Nanobody variants against the toxin RelE

The surface covered by the binder lay on the addiction module toxin RelE, from bacteria of the candidate phyla. It consisted of a strand near the start of the chain, the helical segments that followed, and a little adjoining loop. Hydrophobic and charged side chains were interspersed across it.

Target sequence: MSFNFRLIAAKNIYKSLSKIPLPWRERIVKAIDDLAYNPYRGEKLWREFIGKRKIRVWPYRIIYSVDEKRKIVYILDVGHRQGVYK

The binder was a nanobody (VHH) of 126 residues, with three variable loops, CDR1 to CDR3, supported by a framework.

Starting sequence: EVQLVESGGGVVQPGGSLRLSCAASGFTSSRSEMYWYRQAAGIERELIASIFSDGLTAYVDSVKGRFTISRDNSENTMYLQMNSLRAEDTGLYYCAKRELRDLIDEYEIEAGGYVWGQGTLVTVSS

The two are predicted to dock like this:
Amino acid sequence: MSFNFRLIAAKNIYKSLSKIPLPWRERIVKAIDDLAYNPYRGEKLWREFIGKRKIRVWPYRIIYSVDEKRKIVYILDVGHRQGVYK
Amino acid sequence: EVQLVESGGGVVQPGGSLRLSCAASGFTSSRSEMYWYRQAAGIERELIASIFSDGLTAYVDSVKGRFTISRDNSENTMYLQMNSLRAEDTGLYYCAKRELRDLIDEYEIEAGGYVWGQGTLVTVSS
């Protein structure tokens, strides 16, 4: 199946993922995969985060942006909702 | 393009050990995450262990301390050492792999990109 978007992530995203235990890591990876087919399902962010979106995979969340012209999703951050998980 | 072949399954008594192998062939990248899943009859496939190409591992609670995942990147092979086997460990064991394309400071993620093996049967019975 042709997907609509390429997925690009900074290498530090994979370092963050390596610290997340199963089964949450797998759920996050699947949620990232789904963004290639529908990147607009995430909640739009506002103010200083304009242009970014969020998907929740409790207790974690994924922050990403969408380049519509190039058809690219950039995975920008993965972490605990409150930012305390390392 | 990537193919995974599991081996090492068989019949073993409770308390026994088995070592499963998963050999990857075809085009592979240096960066990947590999997984072991198992499926008992009538039950959905369960993720039990994972290993990233840098050696970081994770396990579900039901296998911690009994199972060990490892990989040999030079041979593109992943292993699952299963000790202290129980009847509840009976099932079809699958490996899976997710590849990343290395782009200088970034990775490109292949969407829908899990590659699955065919499975190897483990039977634990007295």

Residues were numbered sequentially along each chain, not by an antibody convention. Nothing was measured experimentally: all structures and effects on binding were computational predictions. Each step made one or more replacements in the incumbent, the best design so far, and was judged against it.

Step 1. D105I exchanged an acidic side chain in CDR3 for a branched hydrophobic one. The starting design had no reliable placement on the target, so the partners of its D105 were unknown. Under the D105I variant, interaction with the target was predicted to be disfavoured. The variant could not be placed reliably either, leaving no contacts to explain the loss, and the starting design remained the incumbent.

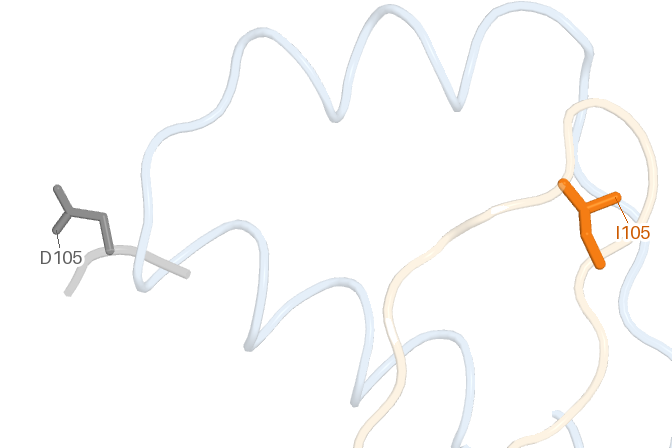
D105I is shown with the old binder laid onto the new pose and no target residue near enough to draw; close-ups use gray for the old side chain, orange for the new and blue for target residues. These views use one predicted model apiece and draw its polar contacts as dashes; the text goes by what most predictions agree on, which may be fewer bonds.

Step 2. E33T put a short, neutral threonine in place of a CDR1 glutamate whose contacts were undefined. What E33T produced, where the target was concerned, was weaker predicted binding. The binding geometry stayed uncertain. The charge or reach of glutamate may have been useful, and it was retained.

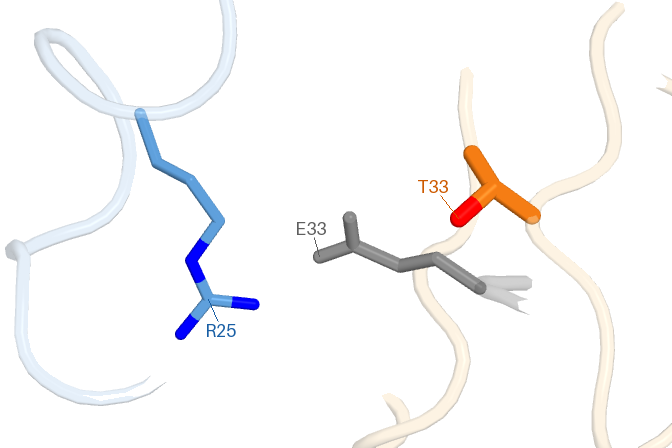
E33T is shown with target residue R25.

Step 3. I109Y replaced a CDR3 isoleucine, also without established partners, with a larger aromatic residue. Relative to the incumbent, I109Y was predicted to be detrimental to binding. No dependable arrangement emerged, so a poor fit of the ring or its hydroxyl was only a possibility. The replacement was dropped.

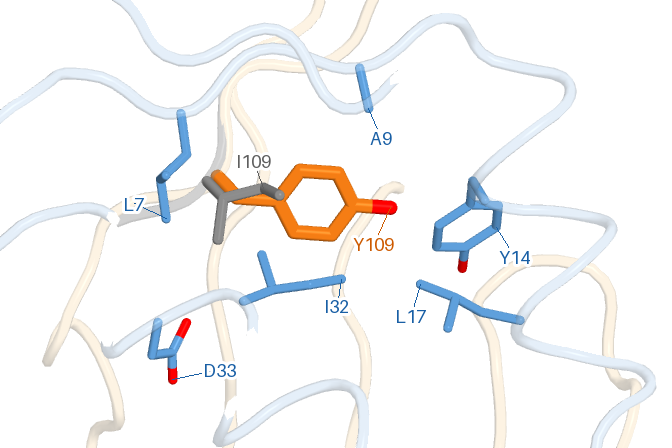
I109Y is shown with target residues L7, A9, Y14, L17, I32 and D33.

Step 4. S50R introduced a long, positive side chain into CDR2, where the small serine had no assignable contacts. S50R rendered the binder less potent in the prediction. The complex remained ill defined; either bulk or charge could have been responsible. Serine stayed.

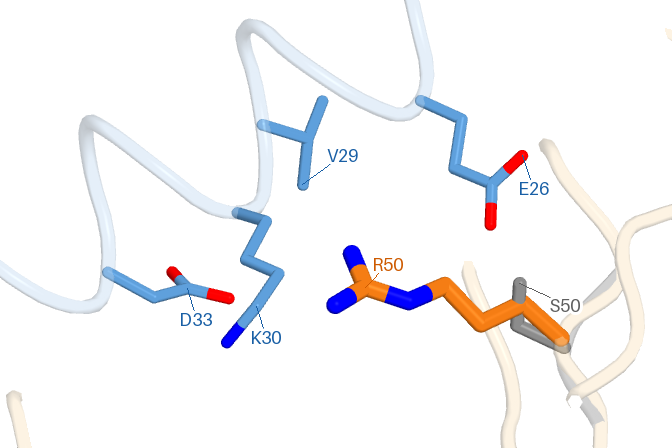
S50R is shown with target residues E26, V29, K30 and D33, with the old binder laid onto the new pose.

Step 5. E108V swapped a CDR3 glutamate, whose partners were unknown, for a short hydrophobic residue. The replacement compromised computed affinity for the target. Valine's contacts could not be read with confidence, although the result was compatible with a role for the lost acidic group. The incumbent was unchanged.

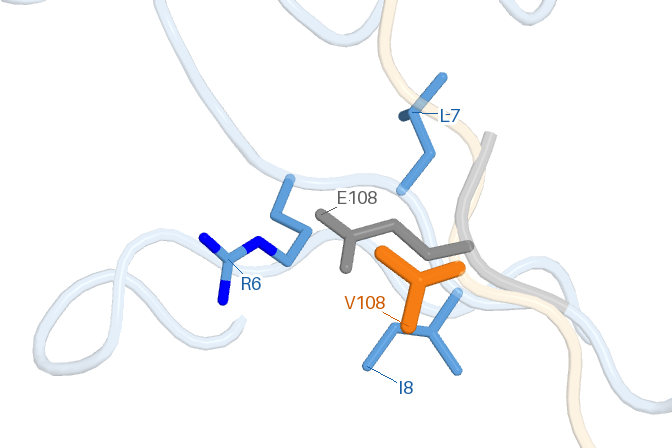
E108V is shown with target residues R6, L7 and I8.

Step 6. D105F and I109V changed CDR3 together, making an aspartate aromatic and shortening an isoleucine by one carbon. Neither original residue had defined contacts. Under this double variant, interaction with the target was expected to be disfavoured. There was still no trustworthy placement, and the loss could not be assigned to either replacement alone. Both were discarded.

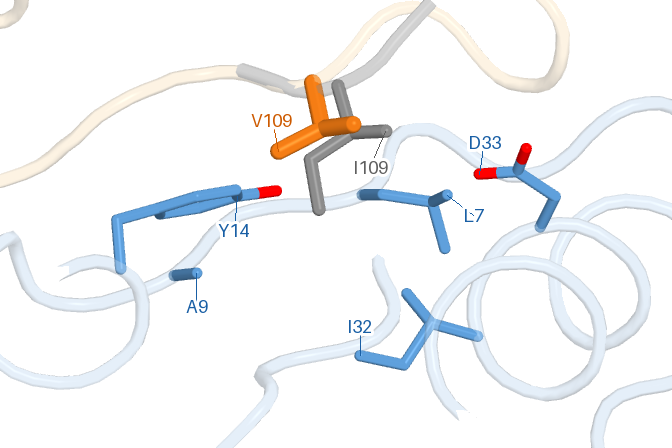
I109V is shown with target residues L7, A9, Y14, I32 and D33.

Step 7. S50N returned to the CDR2 serine, still without known partners, and substituted a somewhat larger neutral amide. What S50N produced was essentially unaltered predicted binding. Its contacts were unresolved, but comparison with S50R suggested that a modest polar residue was easier to accommodate here than a long cation. S50N was not adopted.

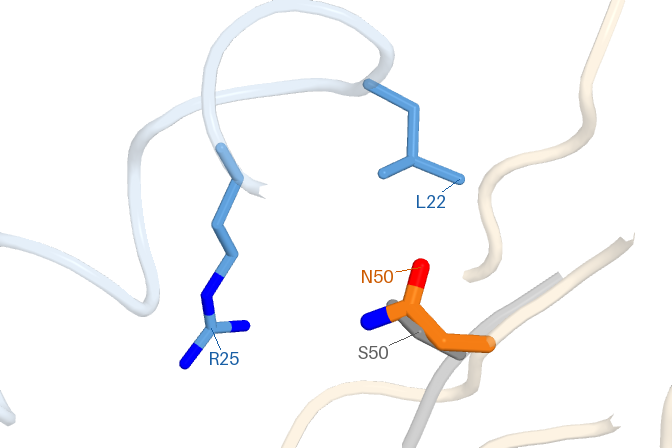
S50N is shown with target residues L22 and R25.

Step 8. A58D added a negative charge to CDR2, at an alanine with no established contact. Relative to the incumbent, A58D was computed to be roughly neutral for binding. Because the binder's position remained uncertain, this said little about how aspartate would fare in a formed interface. The starting design was kept.

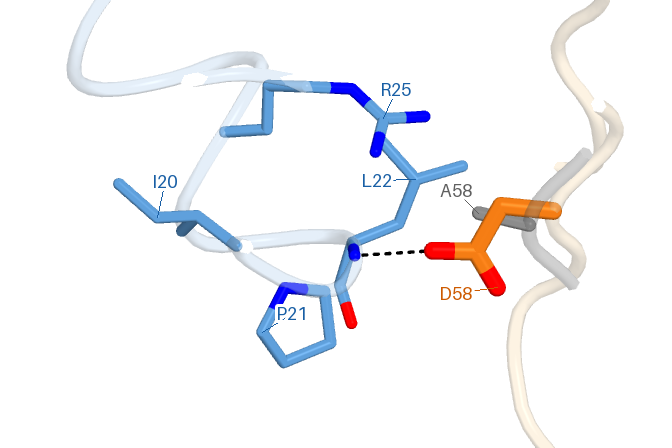
A58D is shown with target residues I20, P21, L22 and R25.

Step 9. A111P and G112R replaced two small neighbours in CDR3, neither with defined partners, by proline and arginine. The pair rendered the binder far more potent at binding the target, as modelled, and a credible complex appeared. Binder P111 rested against target L7, A36 and Y37. Binder R112 lay against target D33 and Y37, hydrogen-bonded through its backbone to D33, and formed a salt bridge with target D34. Proline restricts the backbone, as does the removal of a glycine, so the pair may have steadied the loop while supplying hydrophobic contact and a complementary charge. Neither replacement was tested alone, and both passed into the new incumbent.

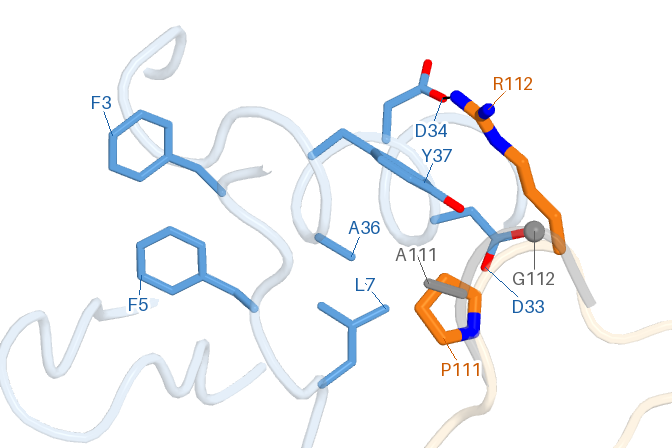
A111P and G112R are shown with target residues F3, F5, L7, D33, D34, A36 and Y37.

Step 10. P111W put a bulky tryptophan in place of the CDR3 proline that touched target L7, A36 and Y37. The replacement severely compromised predicted affinity. Binder W111 made a backbone-to-backbone hydrogen bond with target L7 and contacted target L7, L17, V29 and I32, but the binder shifted. The backbone of binder R31 now bonded to target Y14, binder L103 met target I8, and binder Y107 paired backbones with target K11. Meanwhile, binder V60 left target L22, binder E106 left target I8, and binder D102 lost its salt bridge to target K11. The large ring probably could not fit the original arrangement, and the new contacts apparently did not compensate. Proline was retained.

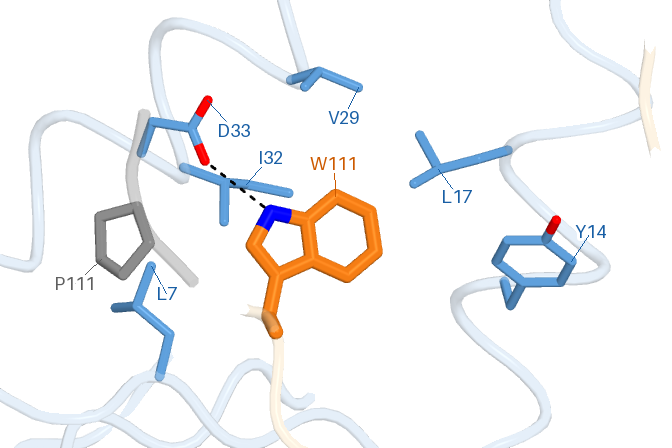
P111W is shown with target residues L7, Y14, L17, V29, I32 and D33, with the old binder laid onto the new pose.

Step 11. S29F placed an aromatic ring in CDR1, where serine made no persistent contact with the target. Under the S29F variant, interaction with the target was predicted to be favoured. Phenylalanine made no lasting contact either, so the interface did not explain the gain; an effect on the loop's own shape was conceivable. This variant became the incumbent.

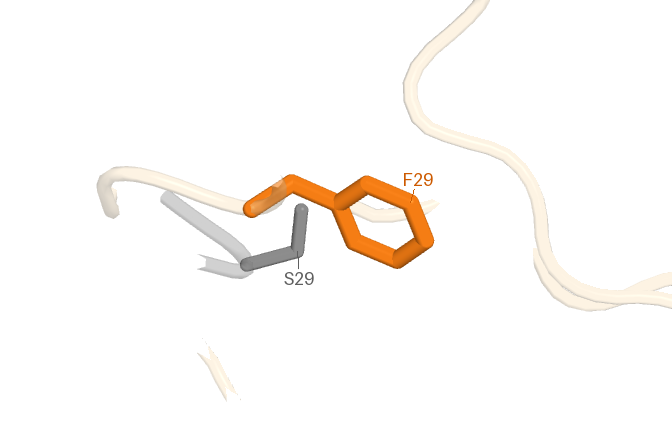
S29F is shown with no target residue close enough to be drawn.

Step 12. E108W substituted tryptophan for the CDR3 glutamate that lay against target R6 and formed a salt bridge with it. What E108W produced was far weaker computed binding. The binder could no longer be positioned with confidence. Since the much smaller valine had also fared worse, loss of the negative charge was a likelier common cause than bulk alone. Glutamate stayed.

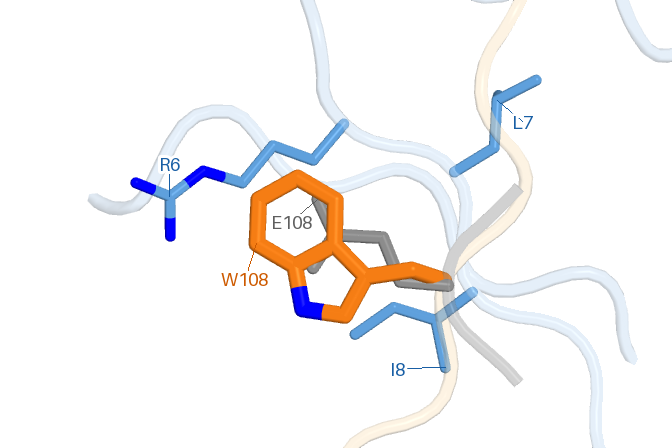
E108W is shown with target residues R6, L7 and I8.

Step 13. F52A removed a CDR2 ring that pressed against target S18 and R25. Relative to the incumbent, F52A was predicted to be beneficial for binding. Binder A52 only grazed target S18, while binder L56 moved its contact from target S18 to K19. The ring may have crowded this helical surface, a reminder that touching the target need not mean helping the interaction. F52A was carried forward.

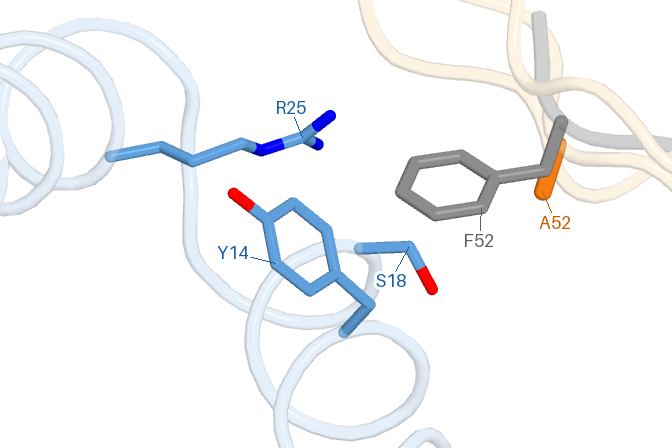
F52A is shown with target residues Y14, S18 and R25.

Step 14. E106Y introduced tyrosine at a CDR3 glutamate lying along target I8, A9 and A10. In the prediction, E106Y rendered the binder neither appreciably more nor less potent. Tyrosine covered the same strand residues, which suggested that this contact did not require a charge. Elsewhere, binder E108 gained contact with target I8, while binder R101 approached the similarly positive target R6, and these effects may have offset each other. The incumbent stood.

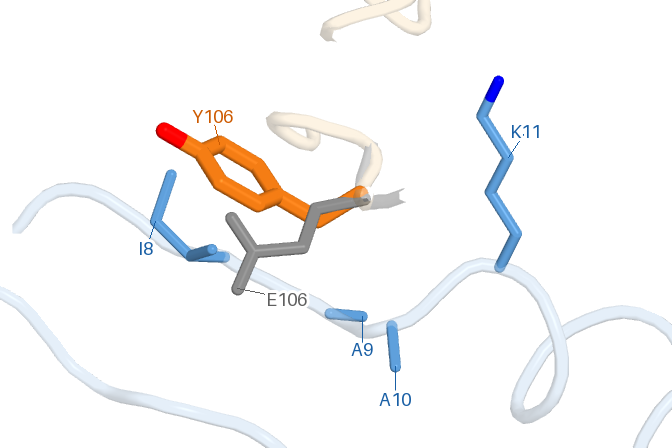
E106Y is shown with target residues I8, A9, A10 and K11.

Step 15. L56R exchanged the CDR2 leucine resting on target K19 for arginine. The replacement spared predicted affinity, leaving it about the same. Arginine kept that contact and hydrogen-bonded to both the backbone and side chain of target S18, and binder E108 again reached target I8. Hydrogen bonds often merely replace bonds to water, which could explain the lack of gain. Leucine was kept.

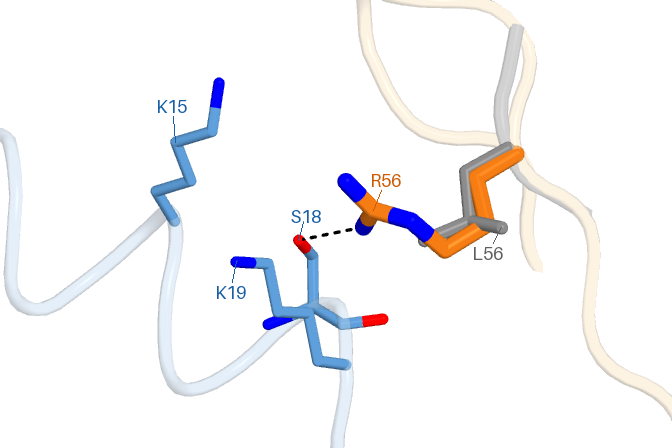
L56R is shown with target residues K15, S18 and K19.

Step 16. L56S replaced the same leucine, in contact with target K19, with a small polar residue. Under the L56S variant, interaction with the target was expected to be largely unaffected. Serine had no sustained target contact, implying that leucine's contact contributed little. The replacement was not adopted.

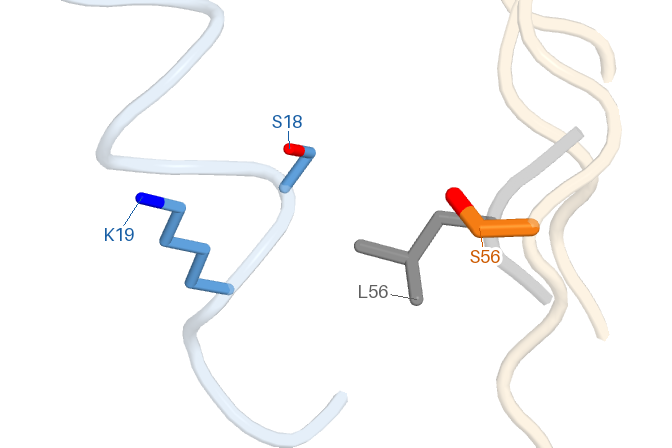
L56S is shown with target residues S18 and K19.

The best design overall was the incumbent from step 13, carrying S29F, F52A, A111P and G112R. It ranked far above the start in predicted binding, and its interface was modelled with confidence.

Final sequence: EVQLVESGGGVVQPGGSLRLSCAASGFTFSRSEMYWYRQAAGIERELIASIASDGLTAYVDSVKGRFTISRDNSENTMYLQMNSLRAEDTGLYYCAKRELRDLIDEYEIEPRGYVWGQGTLVTVSS

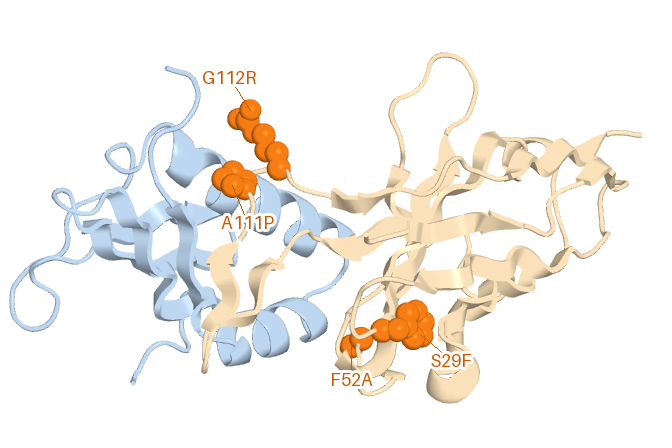
The whole final complex is shown with the target in pale blue, the binder in pale orange and the side chains that differ from the start as orange spheres.

The predictions favoured a CDR3 running along the target's strand, with the backbones of binder D105, Y107 and I109 hydrogen-bonded to those of target K11, A9 and L7, respectively. Binder L100, Y107 and I109 supplied hydrophobic surface against target Y14. Just beyond, the preferred combination was a compact proline at binder position 111, against target F3, L7, A36 and Y37, followed by arginine at 112.

The favoured charges complemented the target's. Binder R98 and R112 met target D33 and D34, while binder E33, D102 and E108 met target R25, K11 and R6, respectively. On the helical surface, the predictions favoured alanine over phenylalanine at binder position 52 and a small polar residue at 50, where serine bonded to target R25. Binder A58 and the framework residues L47 and V60 covered target L22. Several of these positions were never varied, so their roles rested on the modelled structure alone. Binder positions 56 and 106 tolerated the alternatives tried, and phenylalanine was preferred at 29 without steady target contact.

The predictions argued against removing the binder's acidic side chains at 33, 105 or 108, and against arginine at 50, tyrosine at 109 or tryptophan at 111. Overall, they favoured backbone pairing along the strand, compact hydrophobic contacts beside it and matched charges around it.